# Tuning a minibinder against a DUF3124 domain-containing protein

The target is a DUF3124 domain-containing protein from Roseobacteraceae.

Target sequence: MKIWMNLIPLAFTAMTSWAHADGIVLKALSETIYVPAYSEVPIGPGSSHQMAVTIVIHNVDPEQPVNLQTVTYHDHQGKQVQSLLQEAITIPPFGSWKHLIDIRDKTGGVGANFLINWTSEAPANSPIAEALMIGGTGTQGISFTSRGQAISRDVVGVSSN

Starting binder: HDEQEKLIQKLRKLHDKRMEMFAKAYKERAKKNGDKSPEEIAQEVLQEMHEAQEKMFEEIFGQ

Modelled complex:
Amino acid sequence: MKIWMNLIPLAFTAMTSWAHADGIVLKALSETIYVPAYSEVPIGPGSSHQMAVTIVIHNVDPEQPVNLQTVTYHDHQGKQVQSLLQEAITIPPFGSWKHLIDIRDKTGGVGANFLINWTSEAPANSPIAEALMIGGTGTQGISFTSRGQAISRDVVGVSSN
Amino acid sequence: HDEQEKLIQKLRKLHDKRMEMFAKAYKERAKKNGDKSPEEIAQEVLQEMHEAQEKMFEEIFGQ
Repeated sequence: MKIWMNLIPLAFTAMTSWAHADGIVLKALSETIYVPAYSEVPIGPGSSHQMAVTIVIHNVDPEQPVNLQTVTYHDHQGKQVQSLLQEAITIPPFGSWKHLIDIRDKTGGVGANFLINWTSEAPANSPIAEALMIGGTGTQGISFTSRGQAISRDVVGVSSN
Repeated sequence: HDEQEKLIQKLRKLHDKRMEMFAKAYKERAKKNGDKSPEEIAQEVLQEMHEAQEKMFEEIFGQ
């Protein structure tokens, strides 16, 4: 008879009850992140500027490496046009990864998109993913930054102030 | 100067609308497709958004 096995549920309950009203930063074991981007920008009737697009992913966890599993680039119709990783890579604490979509690459269009999937061995802060668009002609350069958002998270714990 | 600021404001508005639309559509599909991966659901959402995104572009940058 294994009577002591009935004590395990109490430890689990204590781990799940630490959420507070004071603003919550949730750590995760994995996320899917969506980053909208702009390979071109409309400027008038039938007219647009082409943009160079740099996707950057920052690991903002001070201790946990982030395993970057996939980064995919999708055109304005949602079709995947490029996979930016040939294999998973590890971003060390406070490290980053980046990739340039050249200004001459027209495959993304106005409604270009990135999808990012990452994992960690232990709960980690969400990486910051951004797309930087740089373009314009002559003396009228333009830049714009698009911040991504996690759309699916495998959340294990609660981190708050 | 002023023209660049107006363009940046339009891009910020477009960004917010694209993000909001994606998040809402993703959440709705995830409820109905519990056996699909987040990647599969996200790709389907991207393809689903195409026509709505074109309308957003026309509304924000239209004549």

All structures and binding effects here are computed, not measured.

## 1. Positions 42, 53 and 57

Do glycine in place of the binder's Ala42 and valine in place of both Gln53 and Phe57 compromise recognition of the target? No, predicted recognition improves.

The local contacts hardly explain this: Gly42 only grazes target Leu115, and Val57 gives up the ring's packing against target Val110 and Gly111. Elsewhere, binder Leu11 and Arg12 gain hydrogen bonds to target Tyr38 and Thr145, so the first helix may settle better. All three substitutions carry forward into the reference, the best design so far.

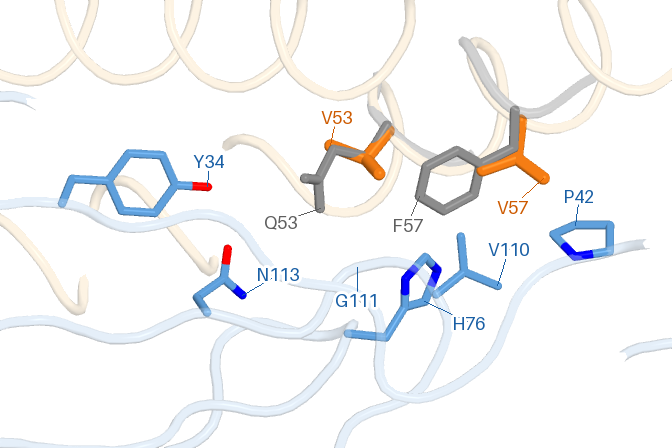
Valine in place of Phe57 and Gln53 near target Pro42, His76 and Val110, with old side chains gray, new ones orange and target residues blue. Each close-up shows one of several predicted models, with close polar atoms joined by dashes; a bond that most other predictions lack is treated as absent in the text.

## 2. Position 26

Is leucine in place of Tyr26 harmful or helpful? Very harmful, the prediction suggests.

Tyrosine lies against target Ile151 and Ser152, whereas leucine reaches only Ile151. The smaller side chain may support this end of the helix less well, and hydrogen bonds farther along it also rearrange.

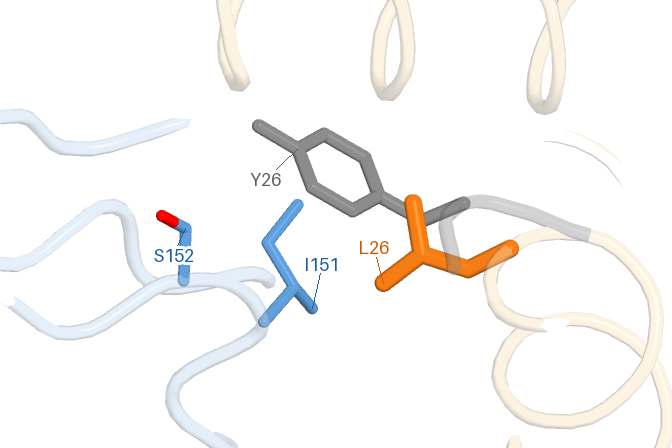
Leucine in place of Tyr26, beside target Ile151 and Ser152.

## 3. Positions 7, 26 and 61

Is a design with arginine in place of both Leu7 and Tyr26, and tyrosine in place of Phe61, predicted to strengthen or weaken binding? It is predicted to weaken it greatly.

The original residues rest on target Ile142, Ile151 and Pro42, respectively. These nonpolar partners plausibly suit charged or more polar groups poorly, but the variant cannot be placed reliably, so its contacts are unknown.

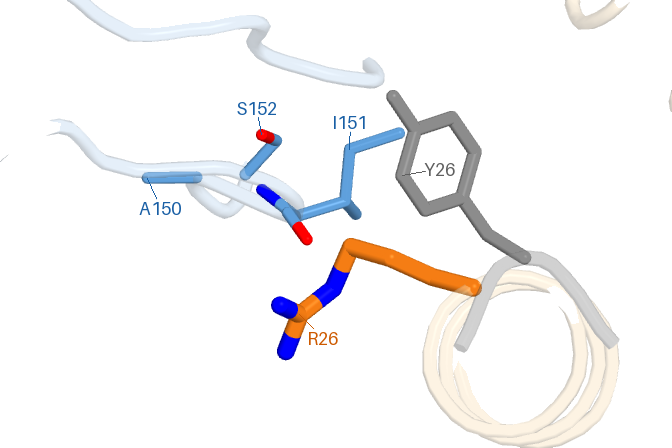
Arginine in place of Tyr26, overlaid on the reference pose near target Ala150, Ile151 and Ser152.

## 4. Position 47

Does glutamate in place of Gln47 compromise recognition? No, predicted recognition is essentially unaffected.

The similarly shaped side chains both sit against target Gly78, a contact that seems indifferent to the added charge. Binder His50 gains a hydrogen bond to the backbone of target His76 without evident benefit, and the reference stays.

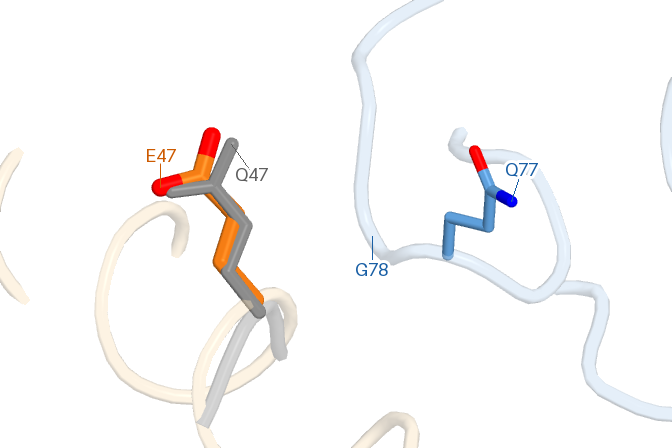
Glutamate in place of Gln47, beside target Gln77 and Gly78.

## 5. Position 22

Is leucine in place of Phe22 harmful or helpful? Strongly harmful, by prediction.

The ring touches target Tyr34, Leu115 and Ile151, and leucine loses Leu115. Thinner coverage of that hydrophobic patch may be costly in this reference, though the hydrogen bonds gained by binder Leu11 and Arg12 also disappear.

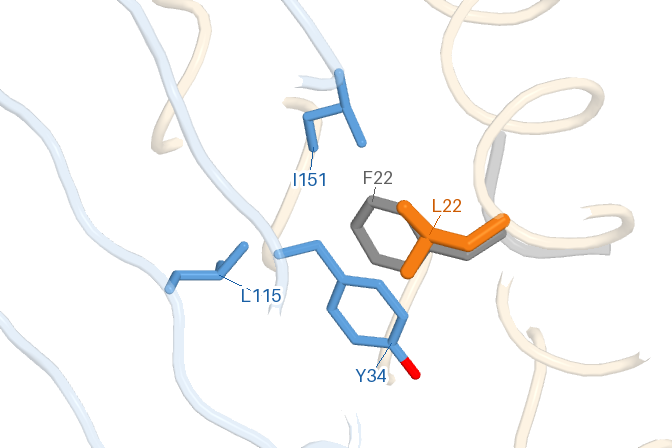
Leucine in place of Phe22, among target Tyr34, Leu115 and Ile151.

## 6. Positions 12, 39 and 61

Should glutamine in place of Arg12, asparagine in place of Glu39 and leucine in place of Phe61 strengthen or weaken binding? They are predicted to weaken it.

Asn39 retains a hydrogen bond to target Asn117, and Leu61 still meets target Pro42. The shorter Gln12 loses arginine's contacts with target Phe144 and the Thr145 backbone, making it a plausible but unproven cause.

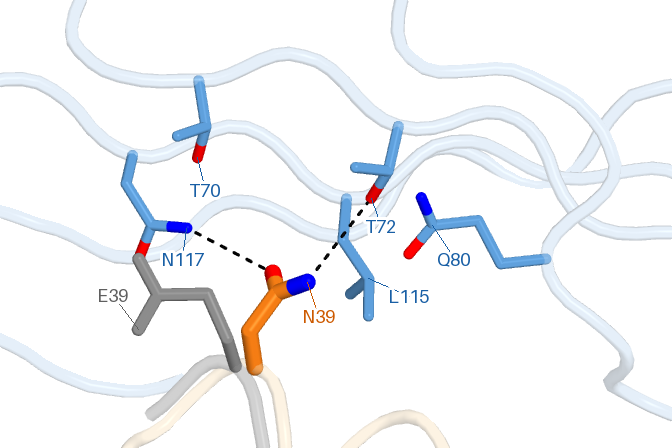
Asparagine in place of Glu39, near target Leu115 and Asn117.

## 7. Positions 11, 46 and 53

Do arginine in place of Leu11, isoleucine in place of Leu46 and proline in place of Val53 compromise recognition? Yes, predicted recognition suffers.

On the target, Arg11 loses Tyr38 and Ile46 loses Gly78, although Pro53 picks up Val110 and Gly111. A charge beside the target's nonpolar Val41 and Phe144 could be unfavorable, as could proline within a helix.

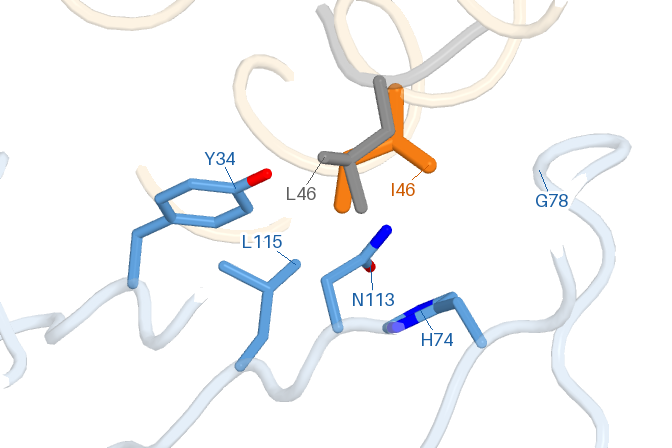
Isoleucine in place of Leu46, near target Tyr34, His74, Gly78 and Leu115.

## 8. Positions 22, 50 and 61

Are histidine in place of Phe22, tyrosine in place of His50 and methionine in place of Phe61 harmful or helpful? Very harmful, as modelled.

Positions 50 and 61 keep their target partners, Gln77 and Pro42. The more polar His22 holds target Tyr34 but releases Leu115 and Ile151, again suggesting a poorly covered patch.

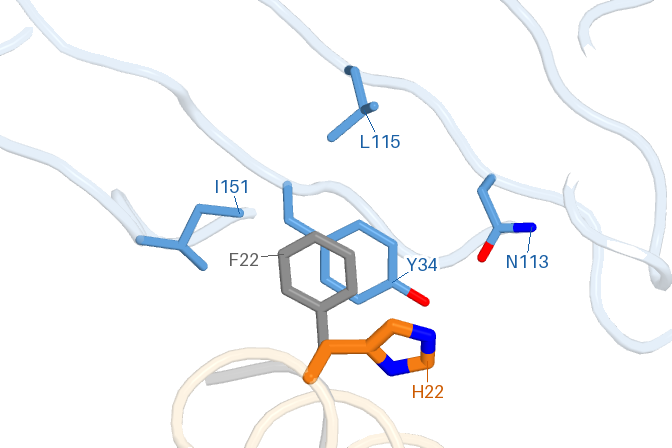
Histidine in place of Phe22, near target Tyr34, Leu115 and Ile151.

## 9. Positions 22, 23 and 50

Are leucine in place of Phe22, tyrosine in place of Ala23 and phenylalanine in place of His50 expected to strengthen or weaken binding? They are expected to weaken it sharply.

No dependable bound arrangement emerges. Leu22 is already costly alone, so the effects of extra bulk near target Ile151 and a nonpolar ring by target Gln77 remain unclear.

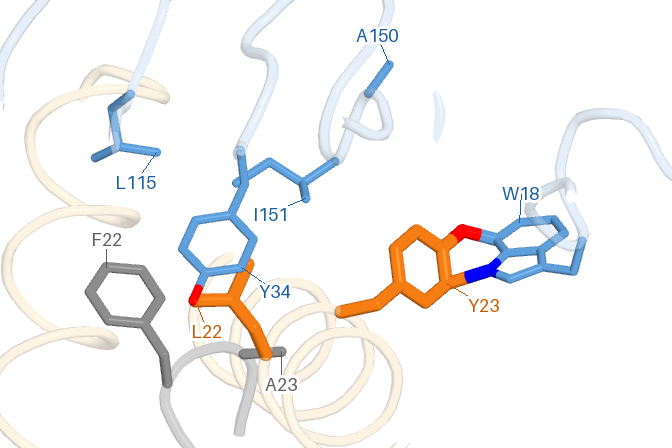
Leucine in place of Phe22 and tyrosine in place of Ala23, with target Tyr34, Leu115 and Ile151.

## 10. Position 39

Does methionine in place of Glu39 compromise recognition? No, predicted recognition improves.

Glutamate engages only target Asn117. Methionine gives up the hydrogen bond there but spreads across target Thr32, Thr70, Leu115 and Asn117, while binder Pro38 regains target Ser152. A long, flexible, nonpolar side chain seems to suit this strand surface. Met39 joins the reference.

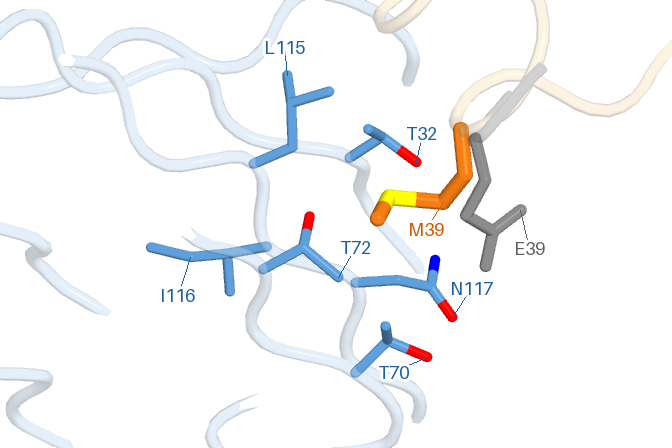
Methionine in place of Glu39, against target Thr32, Thr70, Leu115 and Asn117.

## 11. Positions 19, 22 and 30

Are isoleucine in place of Met19, valine in place of Phe22 and lysine in place of Ala30 harmful or helpful? Neither, the prediction suggests.

Ile19 keeps most of methionine's contacts, and position 30 has no lasting ones. Val22 loses target Leu115 and Ile151, so the ring is not always essential. Perhaps Met39 now covers Leu115 sufficiently, or new hydrogen bonds from binder Arg18 and Tyr26 compensate. The reference is unchanged.

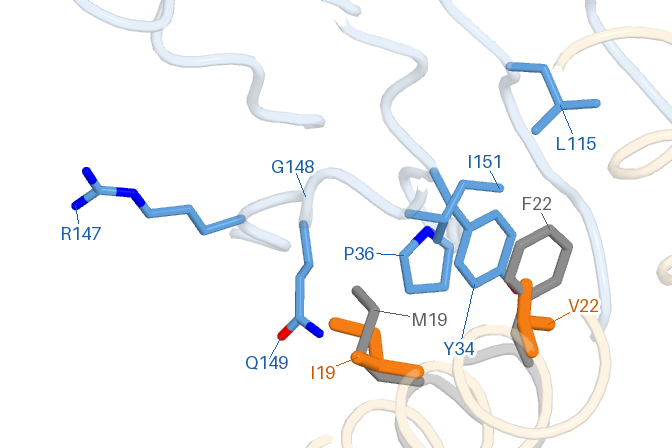
Isoleucine in place of Met19 and valine in place of Phe22, near target Tyr34, Pro36, Leu115 and Ile151.

## 12. Positions 11, 18 and 61

Should glycine in place of Leu11, aspartate in place of Arg18 and leucine in place of Phe61 strengthen or weaken binding? Predicted binding is far weaker.

The variant's placement is uncertain. In the reference, Arg18 hydrogen-bonds to target Asn113 and the backbones of Ala37, Gly111 and Ala112, a network that short, acidic aspartate is unlikely to reproduce. Glycine also removes the side chain covering target Val41 and Phe144.

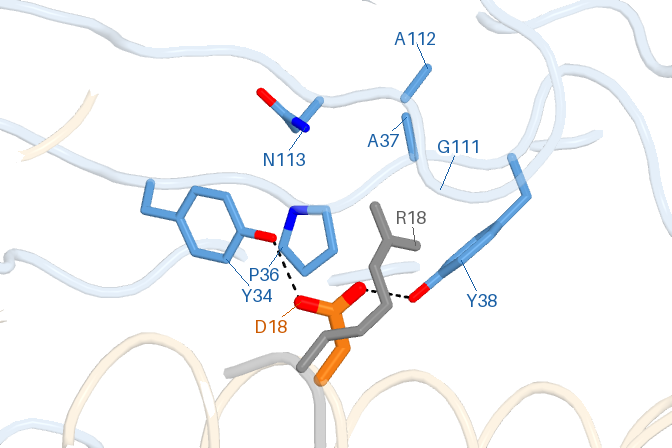
Aspartate in place of Arg18, with target Ala37, Gly111, Ala112 and Asn113.

## 13. Positions 38, 61 and 63

Do serine in place of Pro38, leucine in place of Phe61 and methionine in place of Gln63 compromise recognition? No, predicted recognition holds about level.

Ser38 loses target Ser152 but hydrogen-bonds to Thr32. Met63 trades a hydrogen bond to target Gly44 for contact with Pro42, which Leu61 also touches. These exchanges may cancel out, and none is kept.

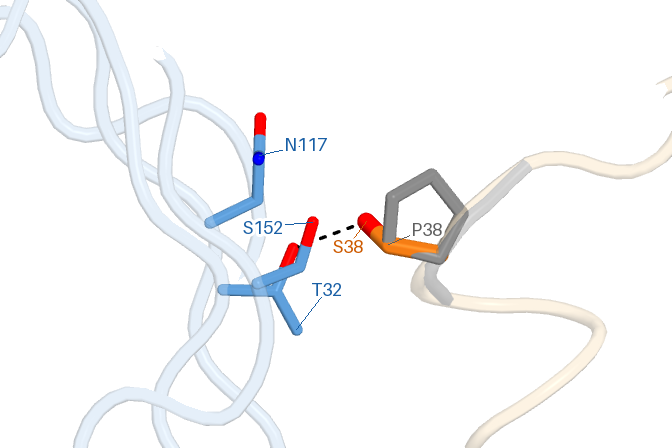
Serine in place of Pro38, near target Thr32, Asn117 and Ser152.

## 14. Position 23

Is glycine in place of Ala23 harmful or helpful? Neither, as computed.

Neither residue consistently touches the target, which may explain the tolerance. Binder Phe22 and Tyr26 slip off target Leu115 and Ser152, so those particular contacts seem dispensable here. The reference keeps alanine.

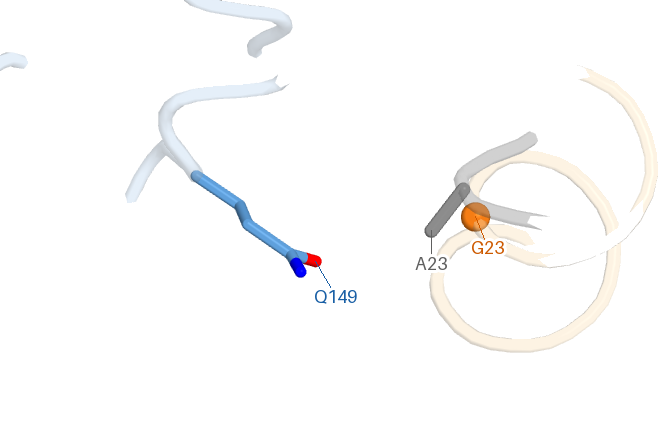
Glycine in place of Ala23, near target Gln149.

## 15. Positions 14, 39 and 61

Are glycine in place of Leu14, leucine in place of Met39 and valine in place of Phe61 predicted to strengthen or weaken binding? They are predicted to weaken it greatly.

Gly14 only brushes target Tyr38, and Leu39 retains just Leu115 of methionine's target partners. Val61 still meets target Pro42. Reduced packing on both helices probably contributes.

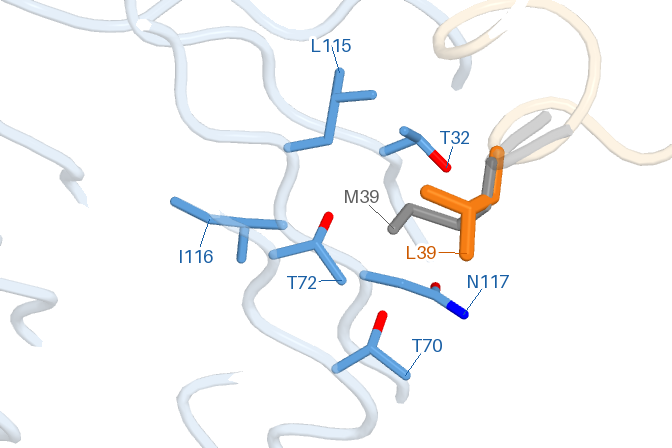
Leucine in place of Met39, near target Thr32, Thr70, Leu115 and Asn117.

## 16. Positions 11, 15 and 26

Do serine in place of Leu11, tyrosine in place of His15 and proline in place of Tyr26 compromise recognition? Yes, predicted recognition is severely compromised.

With no trustworthy pose, the reasons are conjecture. Serine offers little to target Val41 and Phe144, tyrosine may not fit where histidine hydrogen-bonds to target Ser146, and proline can distort the helix.

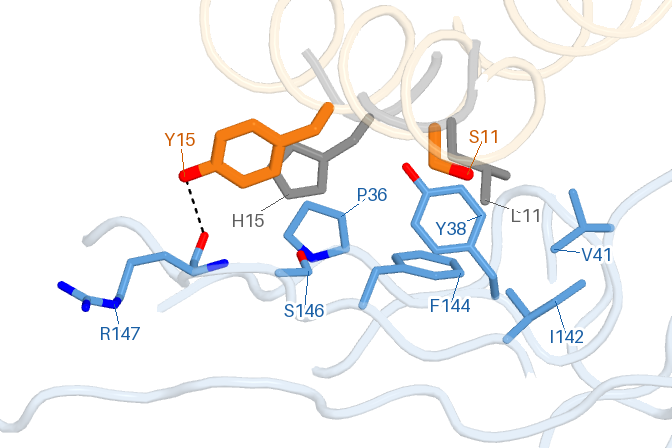
Tyrosine in place of His15 and serine in place of Leu11, with target Tyr38, Val41, Phe144 and Ser146.

## 17. Positions 7, 46 and 50

Are glycine in place of Leu7, valine in place of Leu46 and aspartate in place of His50 harmful or helpful? Harmful, the prediction suggests.

Gly7 abandons target Val41 and Ile142, and Val46 loses target Tyr34, Gly78 and Leu115. Asp50 adds hydrogen bonds to target His74 and His76, apparently too little to offset the lost packing.

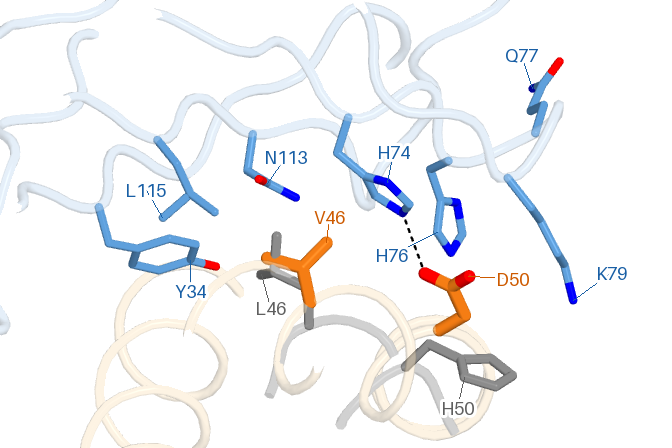
Valine in place of Leu46 and aspartate in place of His50, near target Tyr34, His74, His76 and Leu115.

## What the predictions favor

The best overall is design 10, which differs from the start by Met39, Gly42, Val53 and Val57.

Final binder: HDEQEKLIQKLRKLHDKRMEMFAKAYKERAKKNGDKSPMEIGQEVLQEMHEAVEKMVEEIFGQ

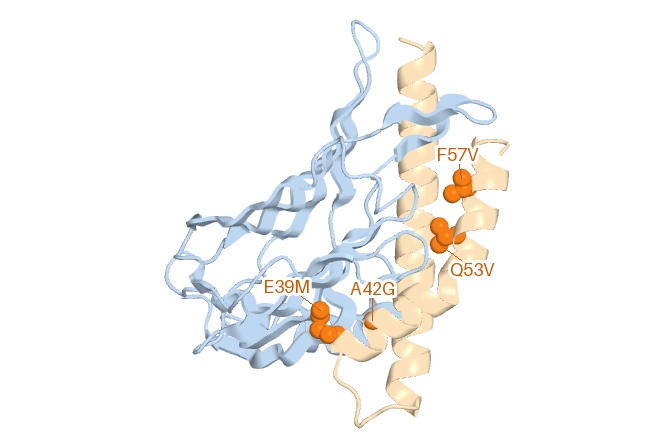
The final complex, with the target pale blue, the binder pale orange and side chains that differ from the start as orange spheres.

The predictions favor broad nonpolar coverage. On the binder's first helix, Leu7, Ile8, Leu11 and Leu14 cover the target patch formed by Tyr38, Val41, Ile142 and Phe144. Binder Met19, Phe22 and Tyr26 extend that coverage over target Tyr34 and Ile151. Between these groups, binder His15 and Arg18 supply hydrogen bonds that look worth preserving, although neither is tested alone.

On the second helix, the predictions favor leucine at 46 and a long, flexible, hydrophobic side chain at 39, both against target Leu115. Met39 is the only gain traced to a single substitution, while the smaller residues at 42, 53 and 57 are supported only as a set. Positions 23 and 47 tolerate the modest changes tried.

The predictions argue against stripping or charging the first helix's leucines, replacing Tyr26, putting proline within a helix, and trading packing for hydrogen bonds, though much of that evidence comes from combined substitutions. Shrinking Phe22 is also risky, and is tolerated only in a design that carries Met39 and other changes.